The binder covers a surface of the phage XkdN-like tail assembly chaperone (TAC) from Thermoactinomycetaceae that is formed by helices and adjoining loops and mixes nonpolar, polar and charged residues.

Target sequence: MASKLRDKIASIKDIKEEKLHVPEWDVELLIKALTGAERNKILTAAVTKDGKADMDKMYPNLIIAACYDPETGERVFEPTDREMLLNKSSSAIERIAQKVIQLSGMDGLADKEKNS

The starting design is a helical minibinder of 87 residues: DEETEEKIRELLKEIARLLKESMEKVDKAKDRKTKKQIGKELMSKAQPIMEEVKELLKEVDNEELKQQFDDLRFIVRLFYFYAMRNQ

Predicted structure:
Amino acid sequence: MASKLRDKIASIKDIKEEKLHVPEWDVELLIKALTGAERNKILTAAVTKDGKADMDKMYPNLIIAACYDPETGERVFEPTDREMLLNKSSSAIERIAQKVIQLSGMDGLADKEKNS
Amino acid sequence: DEETEEKIRELLKEIARLLKESMEKVDKAKDRKTKKQIGKELMSKAQPIMEEVKELLKEVDNEELKQQFDDLRFIVRLFYFYAMRNQ
């Protein structure tokens, strides 16, 4: 028999999330923090061996991974939407990506100095 | 000049190598303290290289290389802050 404790833990929603209004599109999105696995996959894929960071890959991948419909709870975008997102307003894309970065703890605002 | 630009490209490759190595180590790490140490080690090694690139970029008028550096530095910062957050 499966442990009831394992089943309870599997059902708990422990990912930070926040609604974000995107004025350029007049929509509300539910933005969820990335898991560590998603973050590693996205960041690793964005850095080439010749020392380049491919932002045209990174930003759409952040948005695809983190954007949900606040009404249904389902993903808004699919990986095949990457090209479409590259053709959208850069201000909208950056606003969403910045929220993803913030919720995922990658912006440094919540950092504390340990050796003070 | 072309010699300076090639030096910049080599330094950017080294930053990328350090970053990818650190990402692989974090992926294998089993506790938060180890992940934090990996982030500290990355920044300790990468920061002087990034400062050298920044100085060399003043000697060239190459907006593409400047953008490449800015983008790579941004990803280094994203990874670093995530590694430090797991405290």

Every binding verdict comes from a computed assessment of a modelled interface; neither structures nor outcomes are measured. Each mutant is made from the best design so far and compared with it.

## Mutant 1: Ala83

Valine in place of Ala83 is evaluated for its effect on binding, and the predicted call is neutral. Neither residue, on binder helix 3, keeps up any contact with the target. Alanine stays.

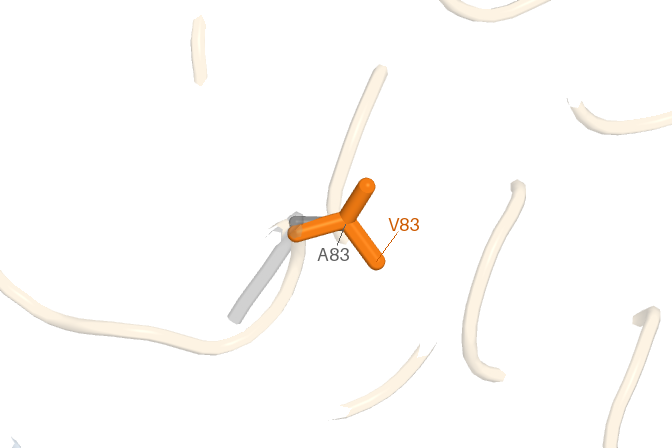
Valine in place of Ala83, with no target residue near enough to draw; close-ups show old side chains gray, new ones orange and target residues blue. Dashes in these pictures mark polar contacts in a single prediction; a bond that most other predictions lack is treated as absent in the text.

## Mutant 2: Phe74

For leucine in place of Phe74, the computed verdict is a loss. The phenylalanine on helix 3 rests against target Met55, Met58, Tyr59 and Ile101, whereas leucine only grazes Met55 and Tyr59. The smaller side chain probably underfills this hydrophobic patch, so phenylalanine is kept.

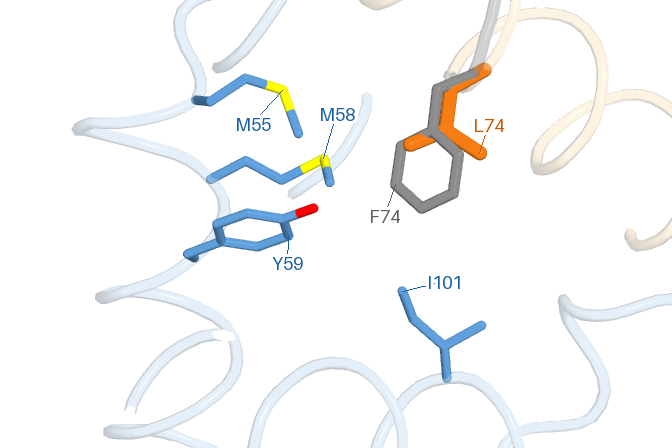
Leucine in place of Phe74, with target Met55, Met58, Tyr59 and Ile101.

## Mutant 3: Ile75

Here it is valine in place of Ile75 that is evaluated, and the mutant is predicted to bind more tightly. Isoleucine on helix 3 meets target Val47, Ala53 and Met58, while valine retains only Val47. The contacts do not explain the gain. Val75 is carried forward.

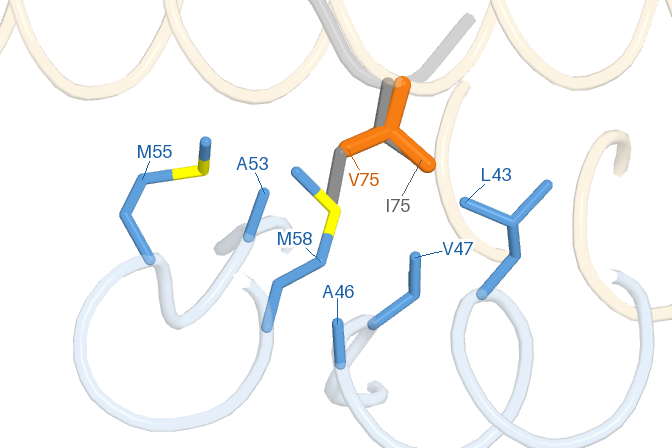
Valine in place of Ile75, with target Leu43, Val47, Ala53 and Met58.

## Mutant 4: Phe81

Against the best design so far, threonine in place of Phe81 is predicted to leave binding about unchanged. The ring on helix 3 lies along target Met106, Asp107 and Gly108; threonine reaches only Met106, and binder Val75 loses target Val47. The ring appears dispensable, but the mutation is not adopted.

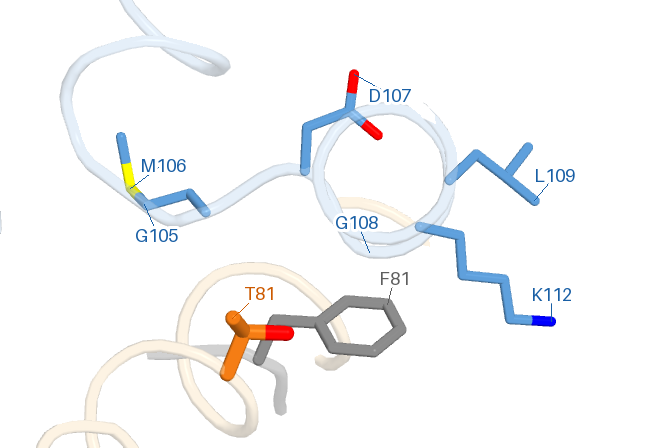
Threonine in place of Phe81, with target Met106, Asp107 and Gly108.

## Mutant 5: Leu12

Glutamate in place of Leu12 is assessed, and the prediction is strongly unfavorable. Both residues on helix 1 merely brush target Gly51, but binder Lys20 and Gln68 lose hydrogen bonds to the target backbone at Thr44 and Gly51, respectively. The charge may disturb the binder's own helical packing. Leucine stays.

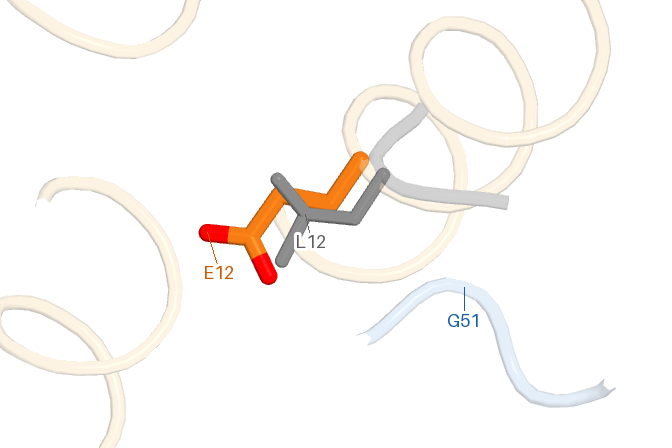
Glutamate in place of Leu12, with target Gly51.

## Mutant 6: Met23 and Tyr82

For valine in place of Met23 together with tryptophan in place of Tyr82, the computed verdict is a loss. On helix 1, valine keeps methionine's contact with target Thr44 but not Leu43. On helix 3, tryptophan gives up tyrosine's hydrogen bond to the backbone of target Gly36, stays against Arg39, and adds Asn40, Leu43 and Met106. Binder Leu78 also loses target Leu43. Neither mutation can be blamed alone, and both are dropped.

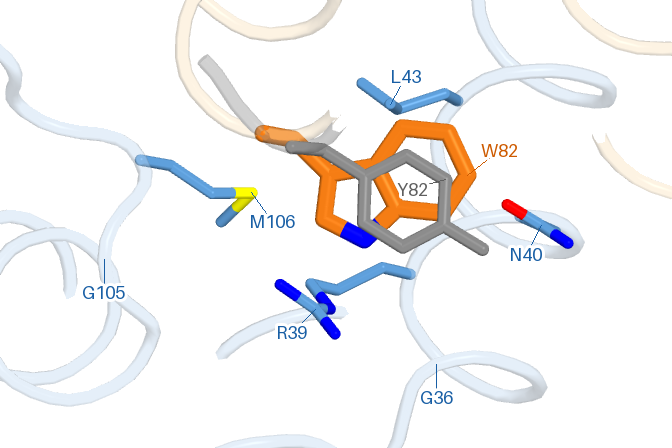
Tryptophan in place of Tyr82, with target Gly36, Arg39, Asn40, Leu43 and Met106.

## Mutant 7: Leu19

With glutamate in place of Leu19, the resulting design is predicted to bind far more loosely. Leucine on helix 1 sits against target Val47, whereas the mutant cannot be placed reliably on the target. Burying a carboxylate at this nonpolar contact is probably costly. Leucine is retained.

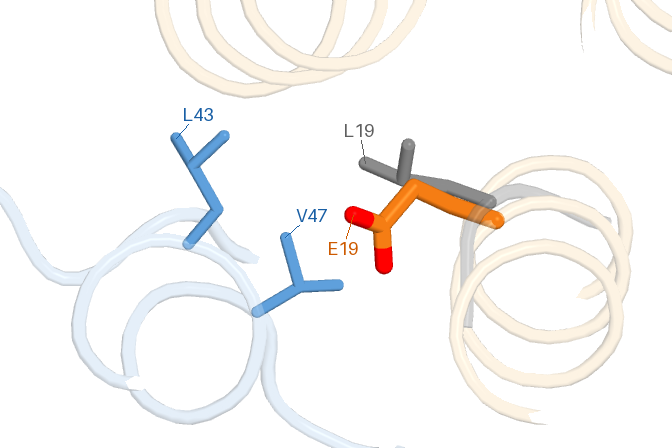
Glutamate in place of Leu19, with target Leu43 and Val47.

## Mutant 8: Ala16

Relative to the best design so far, aspartate in place of Ala16 is predicted to make a much poorer binder. Alanine on helix 1 lightly touches target Val47, Thr48 and Gly51. The mutant has no dependable bound arrangement, perhaps because this loop leaves little room for a larger, charged group. Alanine stays.

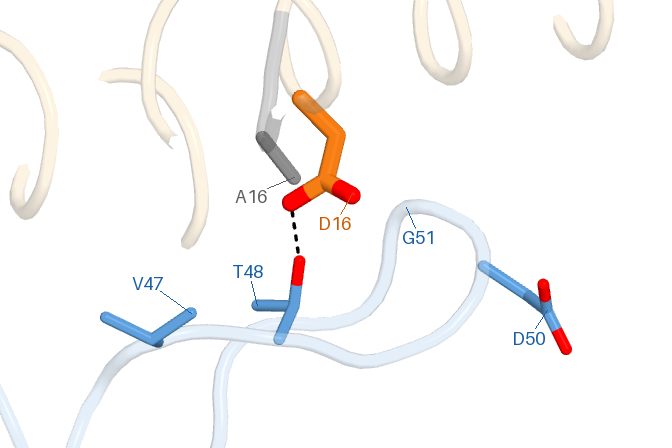
Aspartate in place of Ala16, with target Val47, Thr48, Asp50 and Gly51.

## Mutant 9: Lys54

Asparagine in place of Lys54 is evaluated, and the predicted effect on binding is neutral. This helix 2 position has no persistent target contact before or after, so its charge seems unimportant to the interface. Lysine remains.

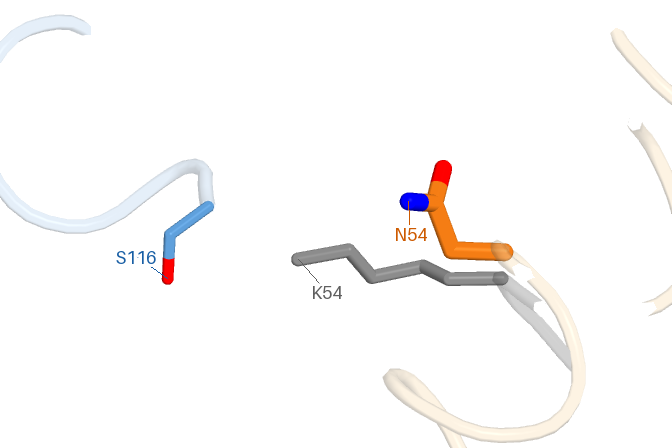
Asparagine in place of Lys54, with target Ser116.

## Mutant 10: Tyr82

For glycine in place of Tyr82, the computed verdict is a large gain. Tyrosine leans on target Gly36 and Arg39 and hydrogen-bonds to the Gly36 backbone; glycine instead forms a hydrogen bond to Arg39 through its own backbone. Removing the ring may let the end of helix 3 approach that arginine, outweighing glycine's usual cost to a helix. Gly82 is carried forward.

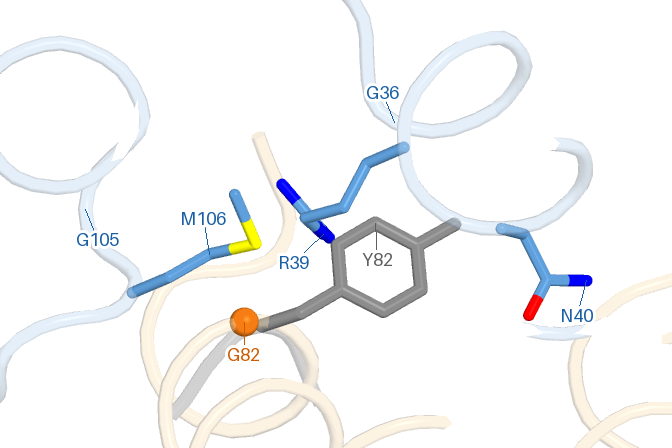
Glycine in place of Tyr82, with target Gly36, Arg39 and Asn40.

## Mutant 11: Met23 and Phe81

Here leucine in place of Met23 is evaluated with asparagine in place of Phe81, and the mutant is predicted to bind more tightly. Leucine keeps methionine's contacts with target Leu43 and Thr44 and adds Asn40. Where phenylalanine lies against target Met106 and Gly108, asparagine retains Met106 and hydrogen-bonds to the backbone of Met106 and Asp107, a plausible match of amide to loop. Binder Arg85 also gains a salt bridge with target Asp107. The credit cannot be divided, and both mutations are carried forward.

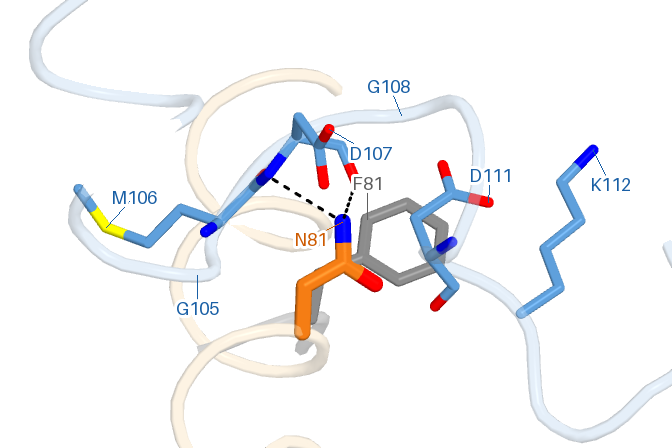
Asparagine in place of Phe81, with target Met106, Asp107 and Gly108.

## Mutant 12: Lys20

Against the best design so far, methionine in place of Lys20 is expected to leave binding much the same. Lysine on helix 1 touches target Val47 and hydrogen-bonds to its backbone; methionine lies along Val47, Thr48 and Lys49. This wider packing, and a new salt bridge from binder Arg77 to target Asp111, may offset the lost bond. Lysine stays.

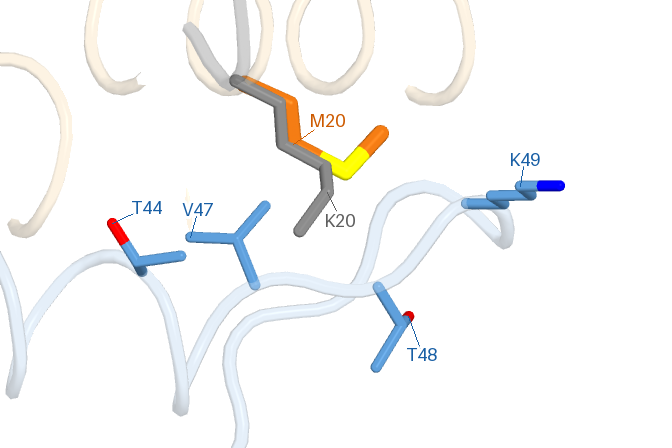
Methionine in place of Lys20, with target Val47, Thr48 and Lys49.

## Mutant 13: Leu78

Valine in place of Leu78 is assessed, and the predicted call is unfavorable. Leucine on helix 3 nestles among target Leu43, Met58, Ile101 and Met106. Valine misses Ile101, while binder Phe74 and Val75 lose target Met58 and Leu43, respectively. Valine is probably too short for this pocket, and leucine is kept.

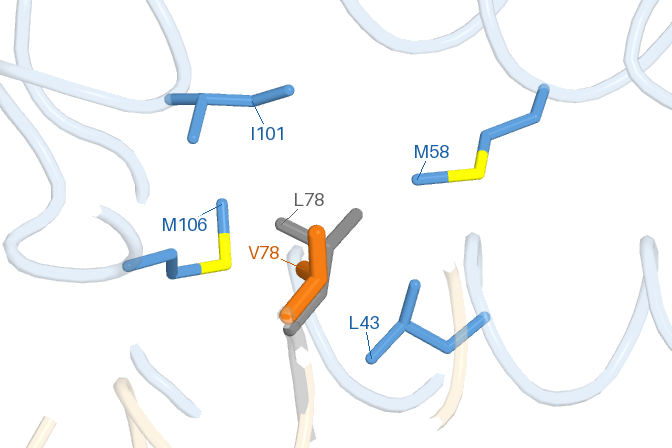
Valine in place of Leu78, with target Leu43, Met58, Ile101 and Met106.

## Mutant 14: Tyr80

For phenylalanine in place of Tyr80, the computed verdict is neutral. Tyrosine on helix 3 touches and hydrogen-bonds to target Glu113; without the hydroxyl, no lasting contact remains. That bond seems to add little, perhaps because water competes for it. Tyrosine stays.

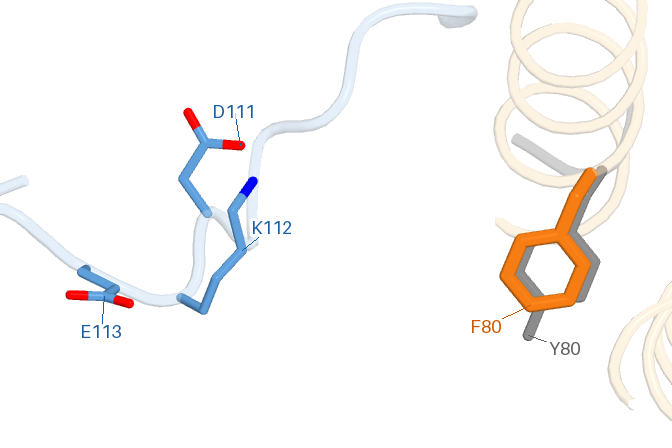
Phenylalanine in place of Tyr80, with target Asp111, Lys112 and Glu113.

## Mutant 15: Ala16 and Arg77

With arginine in place of Ala16 and tyrosine in place of Arg77, the resulting design is predicted to bind far more loosely. Beforehand, Ala16 skims target Val47, Thr48 and Gly51, and Arg77 on helix 3 has no regular target partner. The mutant's placement is too uncertain to assign contacts. Crowding at position 16 would fit the aspartate result, although this pair does not isolate it. Neither mutation is kept.

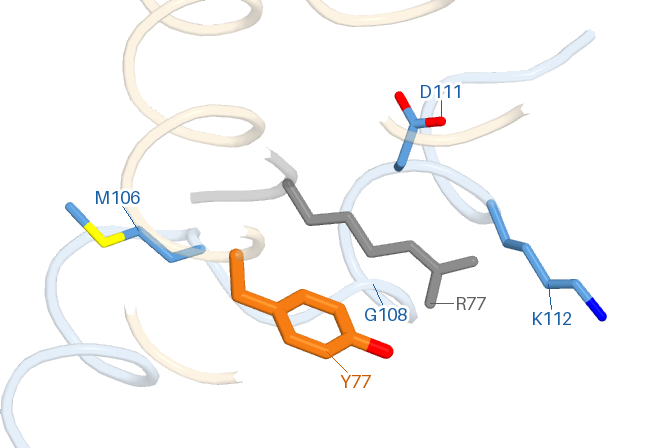
Tyrosine in place of Arg77, with target Met106, Gly108, Asp111 and Lys112.

## Mutant 16: Arg77 and Asn86

Compared with the best design so far, tyrosine in place of Arg77 plus aspartate in place of Asn86 is predicted to leave binding about unchanged. Tyrosine gains a contact with target Asp111, and aspartate, in the binder's terminal loop, turns a glancing contact with target Arg39 into a salt bridge. These additions bring no net benefit and are not kept. Tolerance of Tyr77 here points to Arg16 as the likelier cause of the preceding loss.

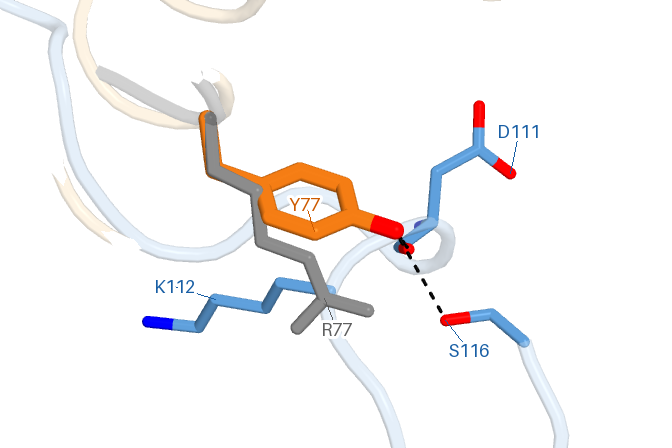
Tyrosine in place of Arg77, with target Asp111, Lys112 and Ser116.

## The final design

The best design overall is mutant 11, which carries Leu23, Val75, Asn81 and Gly82. It is predicted to bind far better than the starting design, through a confidently modelled interface.

Final sequence: DEETEEKIRELLKEIARLLKESLEKVDKAKDRKTKKQIGKELMSKAQPIMEEVKELLKEVDNEELKQQFDDLRFVVRLFYNGAMRNQ

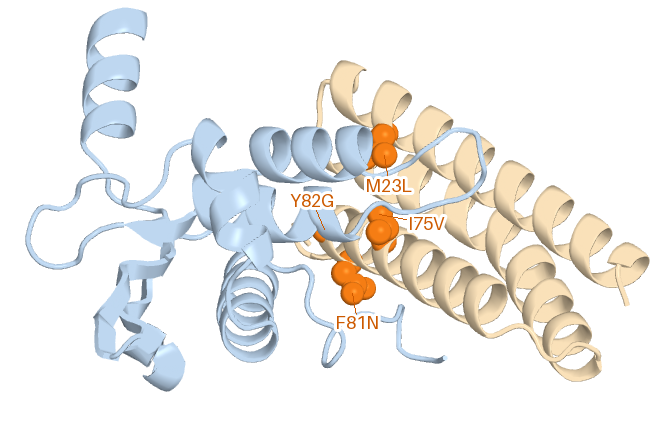
The final complex, with the target pale blue, the binder pale orange and side chains that differ from the start as orange spheres.

The predictions favor a hydrophobic center on binder helix 3, with phenylalanine at 74 and leucine at 78 covering target Leu43, Met55, Met58, Ile101 and Met106. Smaller replacements fare worse at both, although valine is preferred to isoleucine at 75. On helix 1, they favor leucine at 12 and 19 and a small alanine at 16, near target Val47 and Gly51. Charged residues are best avoided at these three positions, since every mutant carrying one shows a large predicted loss.

Toward the end of helix 3, the predictions prefer glycine to tyrosine at 82, where the binder backbone meets target Arg39. They also favor, as a pair, asparagine at 81 to bond with the target's Met106–Asp107 backbone and leucine at 23 against target Asn40, Leu43 and Thr44. The mutations tried at binder positions 20, 54, 80 and 83, and at 77 with 86, make little predicted difference, even where they add contacts.